Design review of a nanobody against the lysine N-acyltransferase MbtK

The starting design is a 120-residue nanobody that sits across a helix and a strand of MbtK, a lysine N-acyltransferase from Streptomycetaceae, with CDR3 reaching toward the target's C-terminal tail. Every structure and binding outcome here is computed, and none comes from an assay.

Target sequence: MSPSSLSPRASTLAEAETVRLTPRHLRAGPTGPLAEAARWGAVALSAGRFSLHEIHPKRDVPLLHAWMNDPSIAHWWDLAGDEDVVRRHLATRALRAPGGCYLGCVDDEPISYWELYRADLDELARVYPARPHDVGIHLLVGPPAWRGRGIGSLLLRAVTELVLRAAPDTARVVAEPDVRNTISIAAFERAGFERVATLELPDKAAALMMRHRVPSEAGARP

Starting design: EVQLVESGGGLVQPGGSLRLSCAASGFTISSYRMAWFRQAPGKEREFVAESLPDGLIIYGASVVGRFTMSRDDSKNTVYLQMNSLRAEDTAVYYCAALRGDFFYRGADYWGQGTLVTVSS

This is the structural model for those sequences.
Amino acid sequence: MSPSSLSPRASTLAEAETVRLTPRHLRAGPTGPLAEAARWGAVALSAGRFSLHEIHPKRDVPLLHAWMNDPSIAHWWDLAGDEDVVRRHLATRALRAPGGCYLGCVDDEPISYWELYRADLDELARVYPARPHDVGIHLLVGPPAWRGRGIGSLLLRAVTELVLRAAPDTARVVAEPDVRNTISIAAFERAGFERVATLELPDKAAALMMRHRVPSEAGARP
Amino acid sequence: EVQLVESGGGLVQPGGSLRLSCAASGFTISSYRMAWFRQAPGKEREFVAESLPDGLIIYGASVVGRFTMSRDDSKNTVYLQMNSLRAEDTAVYYCAALRGDFFYRGADYWGQGTLVTVSS
Repeated sequence: MSPSSLSPRASTLAEAETVRLTPRHLRAGPTGPLAEAARWGAVALSAGRFSLHEIHPKRDVPLLHAWMNDPSIAHWWDLAGDEDVVRRHLATRALRAPGGCYLGCVDDEPISYWELYRADLDELARVYPARPHDVGIHLLVGPPAWRGRGIGSLLLRAVTELVLRAAPDTARVVAEPDVRNTISIAAFERAGFERVATLELPDKAAALMMRHRVPSEAGARP
Repeated sequence: EVQLVESGGGLVQPGGSLRLSCAASGFTISSYRMAWFRQAPGKEREFVAESLPDGLIIYGASVVGRFTMSRDDSKNTVYLQMNSLRAEDTAVYYCAALRGDFFYRGADYWGQGTLVTVSS
């Protein structure tokens, strides 16, 4: 699974913007549902119970660093290097549009990394017909033993269901894998996403993958 | 007439177990998302668990690891196994059926509820 097309320059904005902003504890800002994903509960999978957990940088950066330096992950994520590359990435994501970064765990064992964000408030919205409250996702499955055999699509289904439950204003969940990443595109399709367009982004041609909320039929009762 | 009828509630000590059932009539649960909610006095209704038609099961954070939901489409029934019960699990438990991905308007059908009291 590919991250968004953000350039390394965009991901280093934290230094200037963080210093200028009022500290978060002094602002009564809204905490959107995507910032609360560690509280969303769990999904039973055949492999165990899956849930999203908050990232604690001191505990988790070494693990994420190992995953990002796996060649198969580095190829798409471009976050290989020393631990500071991952640390800066996490800090930059914390300053972006409403969202969050999480570890996806099976029975509390970390197996995946997730980025959830308001796609309608992201640069992606400049290149597709975004609707208010569109949610974007990026994911990777870290350990090689967990990759393959449909695990990625099961996790995508699980997280998408959690997003739609937690974010009632969200009608669509989107992702933009590189068109060359056919394994990722197939995993999204198996998870109920449709490929609805090709986007020309600065660093890739991306397949816009989209999952729509299925409307309730309560209003159709006689 | 569509009905959802919960059963299995009662008084149990902390650390104990109960198994709730919800029998559906008037419709077939196979294409529905079936869910358990609970409501304690003076509180908002809280999501407990949900079973999707394709077998995916989702649990609320407060019950993860303690509660297990299952469905038996052949008996048109869903179950909630509640283990390691705590005083805060005291509530009326409701069964619900929904077609669709979210509950912003409520479920298509609701049961009448069954009371679970966890008290020493």

Numbering is sequential along each chain and follows no antibody scheme. The binder's I57 and Y59 pair backbone to backbone with A44 and A42 of the target strand. On the target helix, E161, R165 and R157 form salt bridges with the binder's R33, E50 and D54, respectively. Each step modifies the baseline, the best design so far.

Step 1 changes L to N at position 56 in CDR2 and R to L at position 99 in CDR3. From what the model says, the pair likely diminishes binding greatly. In the baseline, L56 rests against the target's V43 and E161, and R99 against its E217. The variant cannot be placed reliably on the target. Losing a hydrophobic side chain between strand and helix may be costly, but neither substitution is tested alone, and both are dropped.

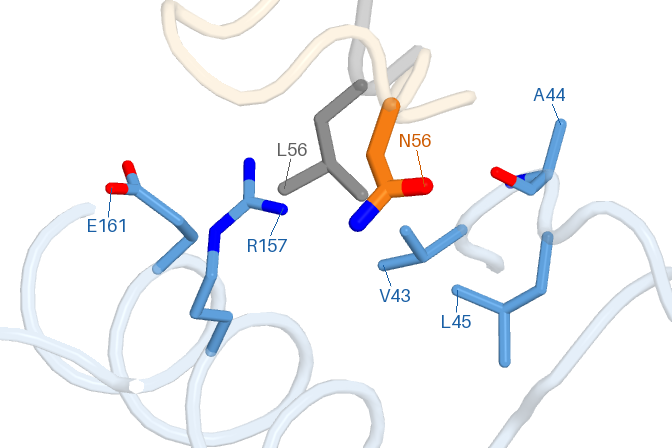
L to N at position 56, overlaid on the earlier pose near target V43 and E161, with the old side chain gray, the new one orange and target residues blue. Each close-up shows one of several predicted models, with close polar atoms joined by dashes; the discussion ignores those that don't recur across predictions.

Step 2 changes R to M at position 33 in CDR1 and F to L at position 102 in CDR3. Predicted affinity decreases sharply against the baseline, which stays. Methionine cannot reproduce the salt bridge from R33 to the target's E161, while F102 only grazes the target's R213 and S216. No dependable binding arrangement emerges, and the two effects cannot be separated.

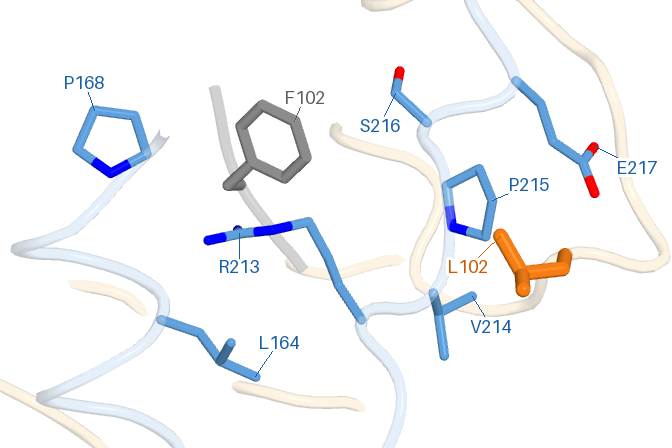
F to L at position 102, overlaid on the earlier pose near target L164, R213 and S216.

In step 3, Y to D at position 59 in CDR2 is predicted to be strongly unfavorable for binding. Y59 hydrogen-bonds to the target's A42 through its backbone, which aspartate could in principle also do, yet the variant finds no convincing placement. The contacts do not explain this, although aspartate's poor fit to strands may contribute. Y59 stays.

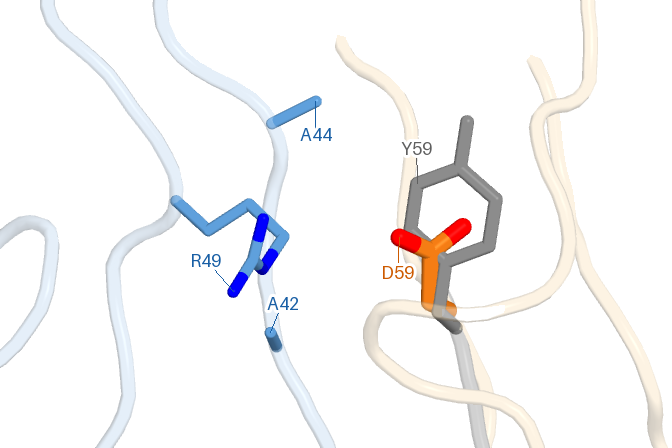
Y to D at position 59, with target A42, A44 and R49.

Step 4 changes R to H at position 33. One would expect this variant to bind far more weakly than the baseline, and its position on the target is uncertain. Histidine is shorter than arginine and mostly uncharged, so it probably cannot sustain the salt bridge to the target's E161. That reading also fits the methionine in step 2, and R33 is retained.

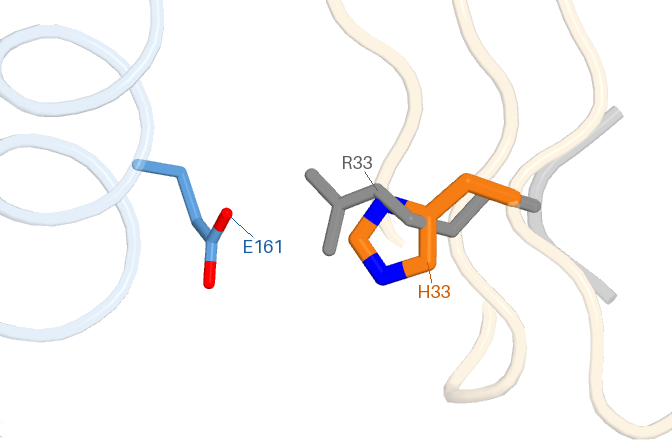
R to H at position 33, with target E161.

Step 5 changes F to Y at position 102. According to the model, this likely enhances binding. Where phenylalanine made only glancing contact, tyrosine lies against the target's L164, R165 and R213 and hydrogen-bonds to E161, suggesting that the hydroxyl anchors the ring. The binder's D101 moves its salt bridge from the target's R211 to R213 and escapes the like charge of E161. Although framework F67 loses a hydrogen bond to the target's R49, Y102 enters the baseline.

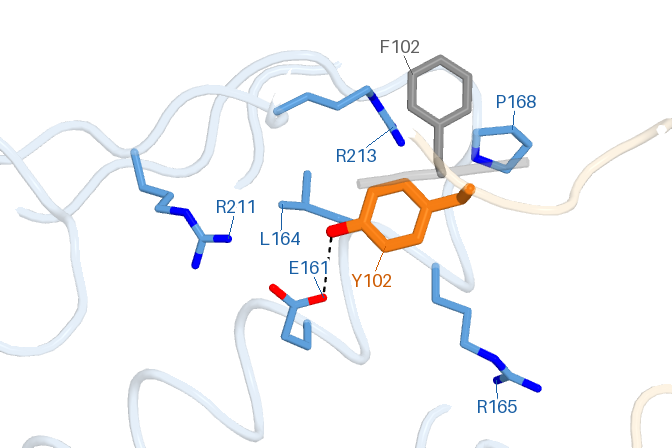
F to Y at position 102, with target E161, L164, R165 and R213.

Step 6 changes D to L at position 101 in CDR3. Computed affinity falls far below that of the baseline. The salt bridge to the target's R213 disappears, leucine finds no lasting contact, and the binder's I58 comes away from the target's R165. A hydrophobic side chain seems a poor match for this basic patch, and D101 stays.

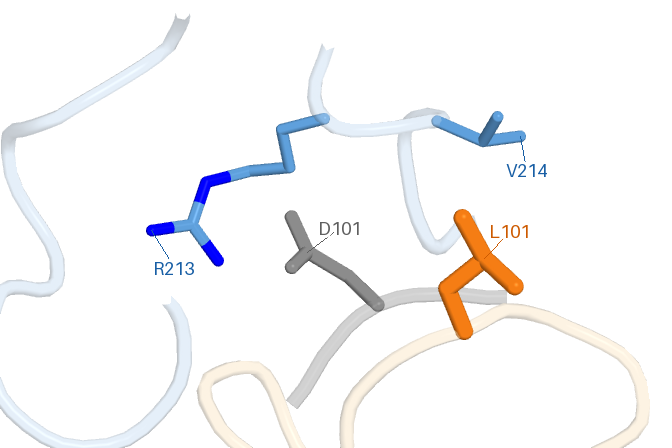
D to L at position 101, with target R213 and V214.

In step 7, D to K at position 54 in CDR2 is modelled as highly unfavorable for binding. Aspartate forms a salt bridge with the target's R157, whereas lysine hardly meets it and is presumably repelled. The binder shifts, its Y102 loses the hydrogen bond to E161, and its R33 approaches the target's positively charged R211. The substitution is dropped.

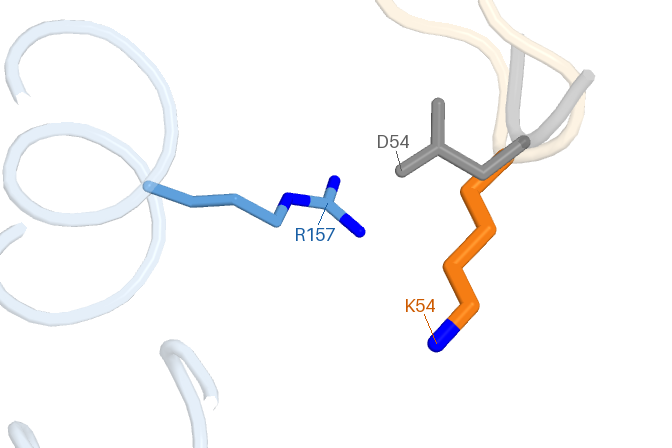
D to K at position 54, with target R157.

Step 8 changes Y to E at position 102. The variant is expected to bind about as tightly as the baseline. Glutamate gives up tyrosine's contacts with the target's E161, L164 and R165 but gains a salt bridge to R213, while the binder's D101 switches back to R211. These gains and losses may roughly cancel, and Y102 stays.

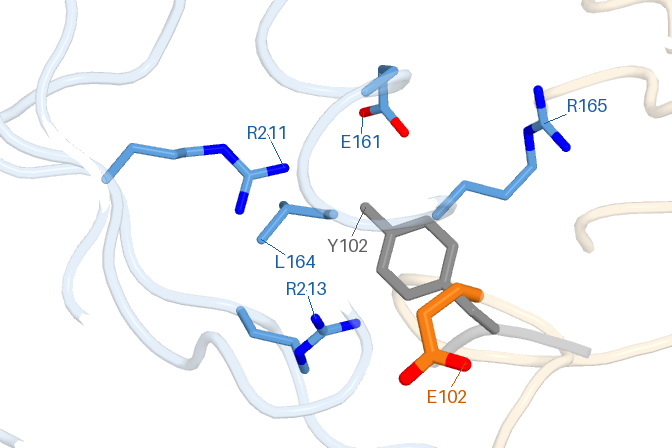
Y to E at position 102, with target E161, R211 and R213.

Step 9 changes L to S at position 98 and G to N at position 106, both in CDR3. The model indicates that together they likely enhance binding. Neither original residue holds a steady contact, whereas S98 brushes the target's S216 and N106 makes a backbone hydrogen bond to it. However, the binder's Y102 loses its bond to E161, its D101 loses the bridge to R213, and several like charges draw closer, so the contacts explain the gain only partly. Both substitutions are carried forward, with neither individually credited.

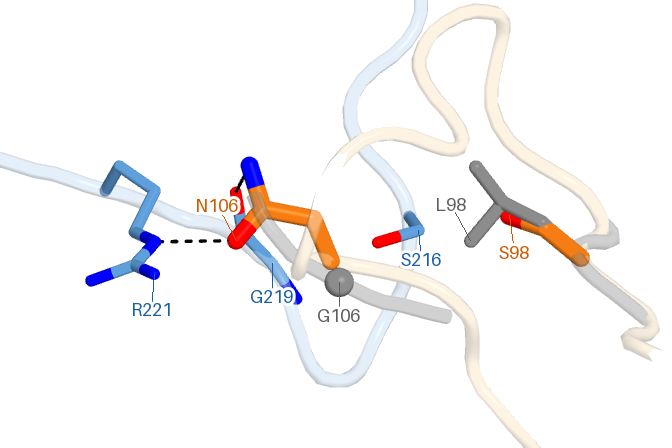
L to S at position 98 and G to N at position 106, with the old binder overlaid on the new pose near target S216, G219 and R221.

Step 10 changes I to T at position 57 in CDR2. Predicted affinity is roughly maintained relative to the baseline. The backbone hydrogen bond to the target's A44 persists, plausibly because threonine, like isoleucine, is beta-branched and suits a strand. The baseline keeps I57.

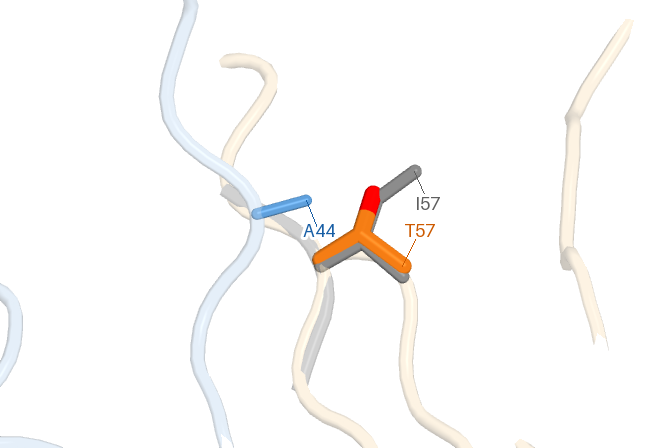
I to T at position 57, with target A44.

In step 11, N to S at position 106 is predicted to be about neutral for binding. Serine makes the same backbone hydrogen bond to the target's S216, which suggests that the asparagine side chain is dispensable. The binder's D108 gains a hydrogen bond to S216, while its R99 loses a salt bridge to the target's E217. N106 stays.

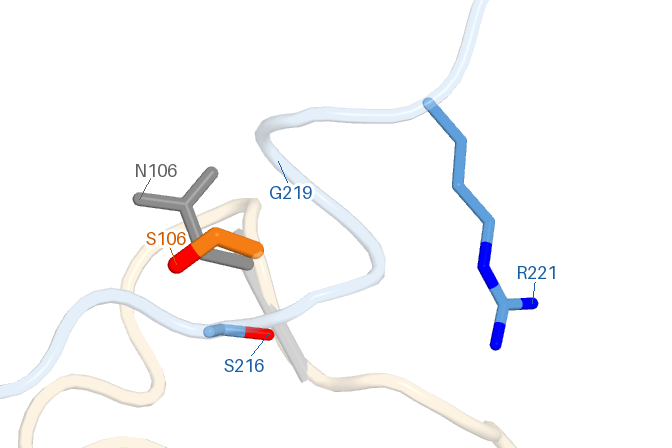
N to S at position 106, with target S216, G219 and R221.

Step 12 changes R to K at position 99. One would expect binding about as tight as the baseline's. Lysine keeps the positive charge but trades the salt bridge with the target's E217 for faint contact with V214 and E217. As in step 11, this bridge appears to matter little. R99 remains.

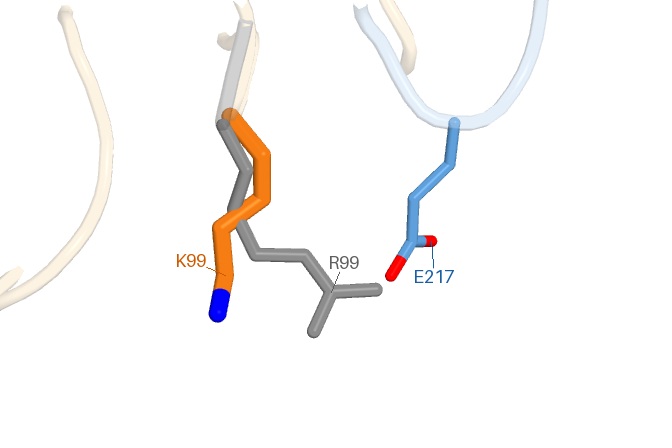
R to K at position 99, with target E217.

Step 13 changes Y to D at position 102. From what the model says, this likely improves binding. By now tyrosine only leans on the target's R213. Aspartate keeps that contact and adds a hydrogen bond to the backbone of S216, and the binder's D101 no longer sits close to the target's E161. A short hydrogen-bond acceptor seems to suit this target loop, though the longer glutamate was tried on a different baseline and is not a direct comparison. D102 is carried forward.

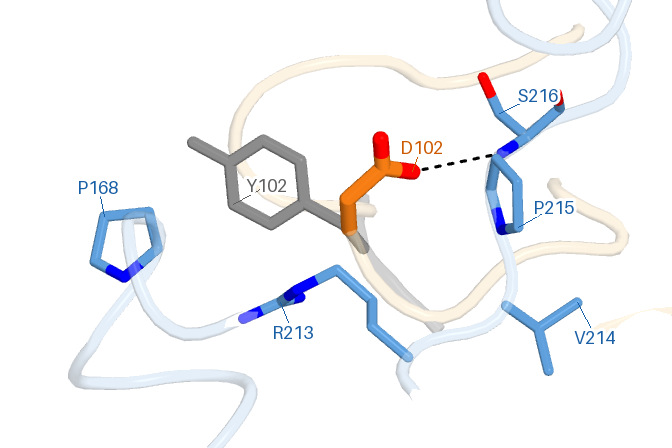
Y to D at position 102, with target R213, V214, P215 and S216.

Step 14 changes D to M at position 101. Modelled affinity decreases from the baseline, in which D101 now bridges both R211 and R213 of the target and hydrogen-bonds to the backbone of V214. Methionine keeps the backbone pairing with V214 and reaches the target's L164, but that packing apparently cannot replace the salt bridges. D101 stays.

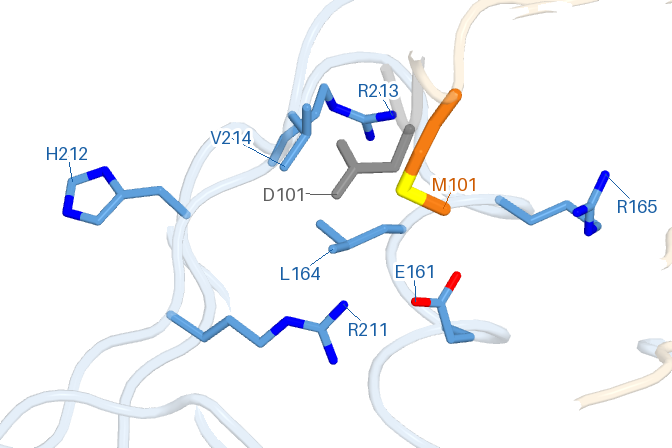
D to M at position 101, with target L164, R211, R213 and V214.

In step 15, D to T at position 101 together with R to V at position 105 in CDR3 is computed to be unfavorable for binding. Threonine preserves the hydrogen bonds to the target's V214 but not the bridges to R211 and R213, and valine loses R105's bridge to the target's D169. Either loss of charge pairing could be responsible, and neither substitution is kept.

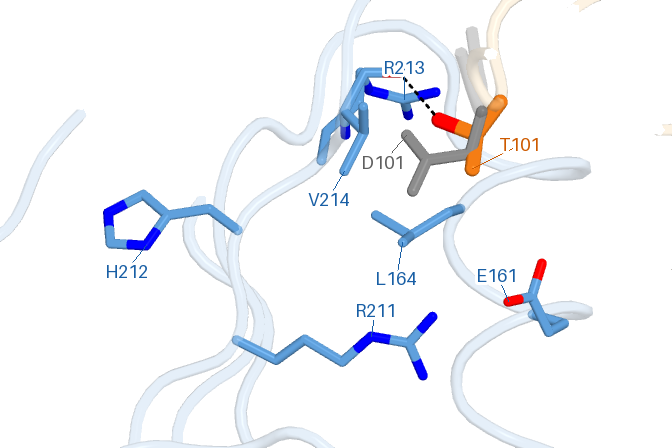
D to T at position 101, with target R211, R213 and V214.

Step 16 changes I to F at position 57 and G to T at position 100 in CDR3. The variant is expected to bind more weakly than the baseline. F57 retains the backbone bond to the target's A44. T100 presses against the target's V214, P215 and S216, which glycine only skims, but the binder's D101 loses its backbone pairing with V214 and its D108 loses a hydrogen bond to E217. The added bulk may displace the loop, though F57 could also contribute. Both are dropped.

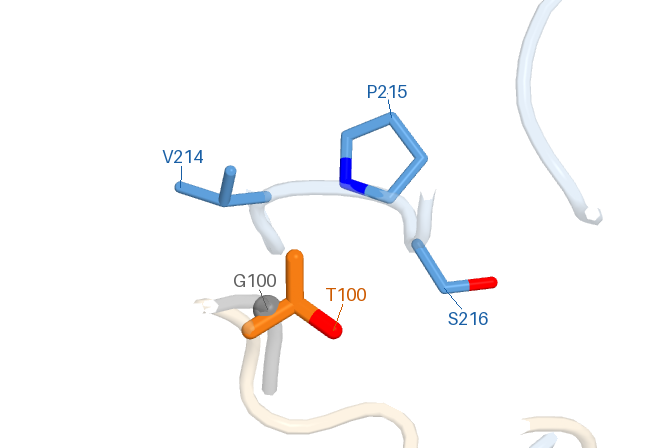
G to T at position 100, with target V214, P215 and S216.

Step 17 changes L to D at position 52 in CDR2. According to the model, this likely weakens binding severely. Leucine rests against the target's E161, and aspartate puts a negative charge beside that glutamate. The binder's E50 and D101 also end up near E161, and its L56 leaves the target's V43. Repulsion is the probable cause, and L52 stays.

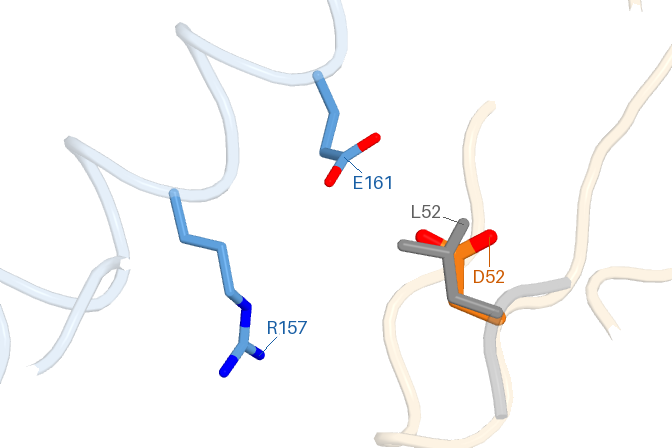
L to D at position 52, with target R157 and E161.

The best design overall is the one from step 13, carrying L to S at position 98, F to D at position 102 and G to N at position 106. It is predicted to bind far better than the start, and its interface is modelled with confidence.

Final design: EVQLVESGGGLVQPGGSLRLSCAASGFTISSYRMAWFRQAPGKEREFVAESLPDGLIIYGASVVGRFTMSRDDSKNTVYLQMNSLRAEDTAVYYCAASRGDDFYRNADYWGQGTLVTVSS

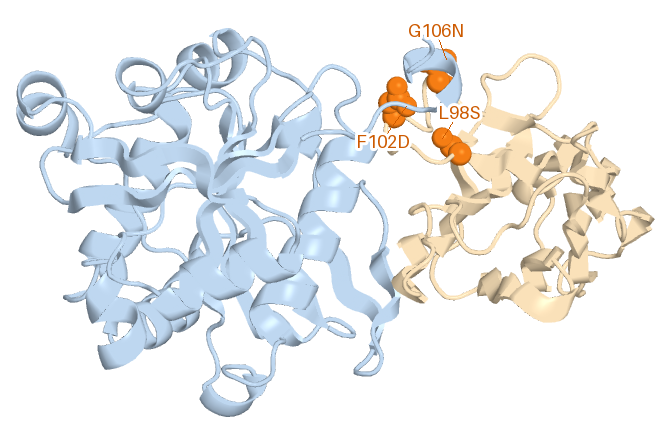
The final complex, with the target pale blue, the binder pale orange and the side chains that differ from the start as orange spheres.

Against this target, the predictions favor a binder that matches the charges on the helix, with R33 facing the target's E161, D54 facing its R157, and an uncharged L52 beside E161. Along the strand, they favor keeping the binder's Y59 and probably the hydrophobic L56, while position 57 accepts threonine as well as isoleucine.

In CDR3, they favor aspartate at 101 for the target's R211 and R213, and a short acceptor such as aspartate at 102 for the backbone of S216. Polar residues at 98 and 106 are favored as a pair, and glycine is the safer choice at 100. Lysine is tolerated at 99 and serine at 106. The changes to avoid, by these predictions, are a negative charge at 52 or 59, a positive charge at 54, and the loss of charge at 33 or 101.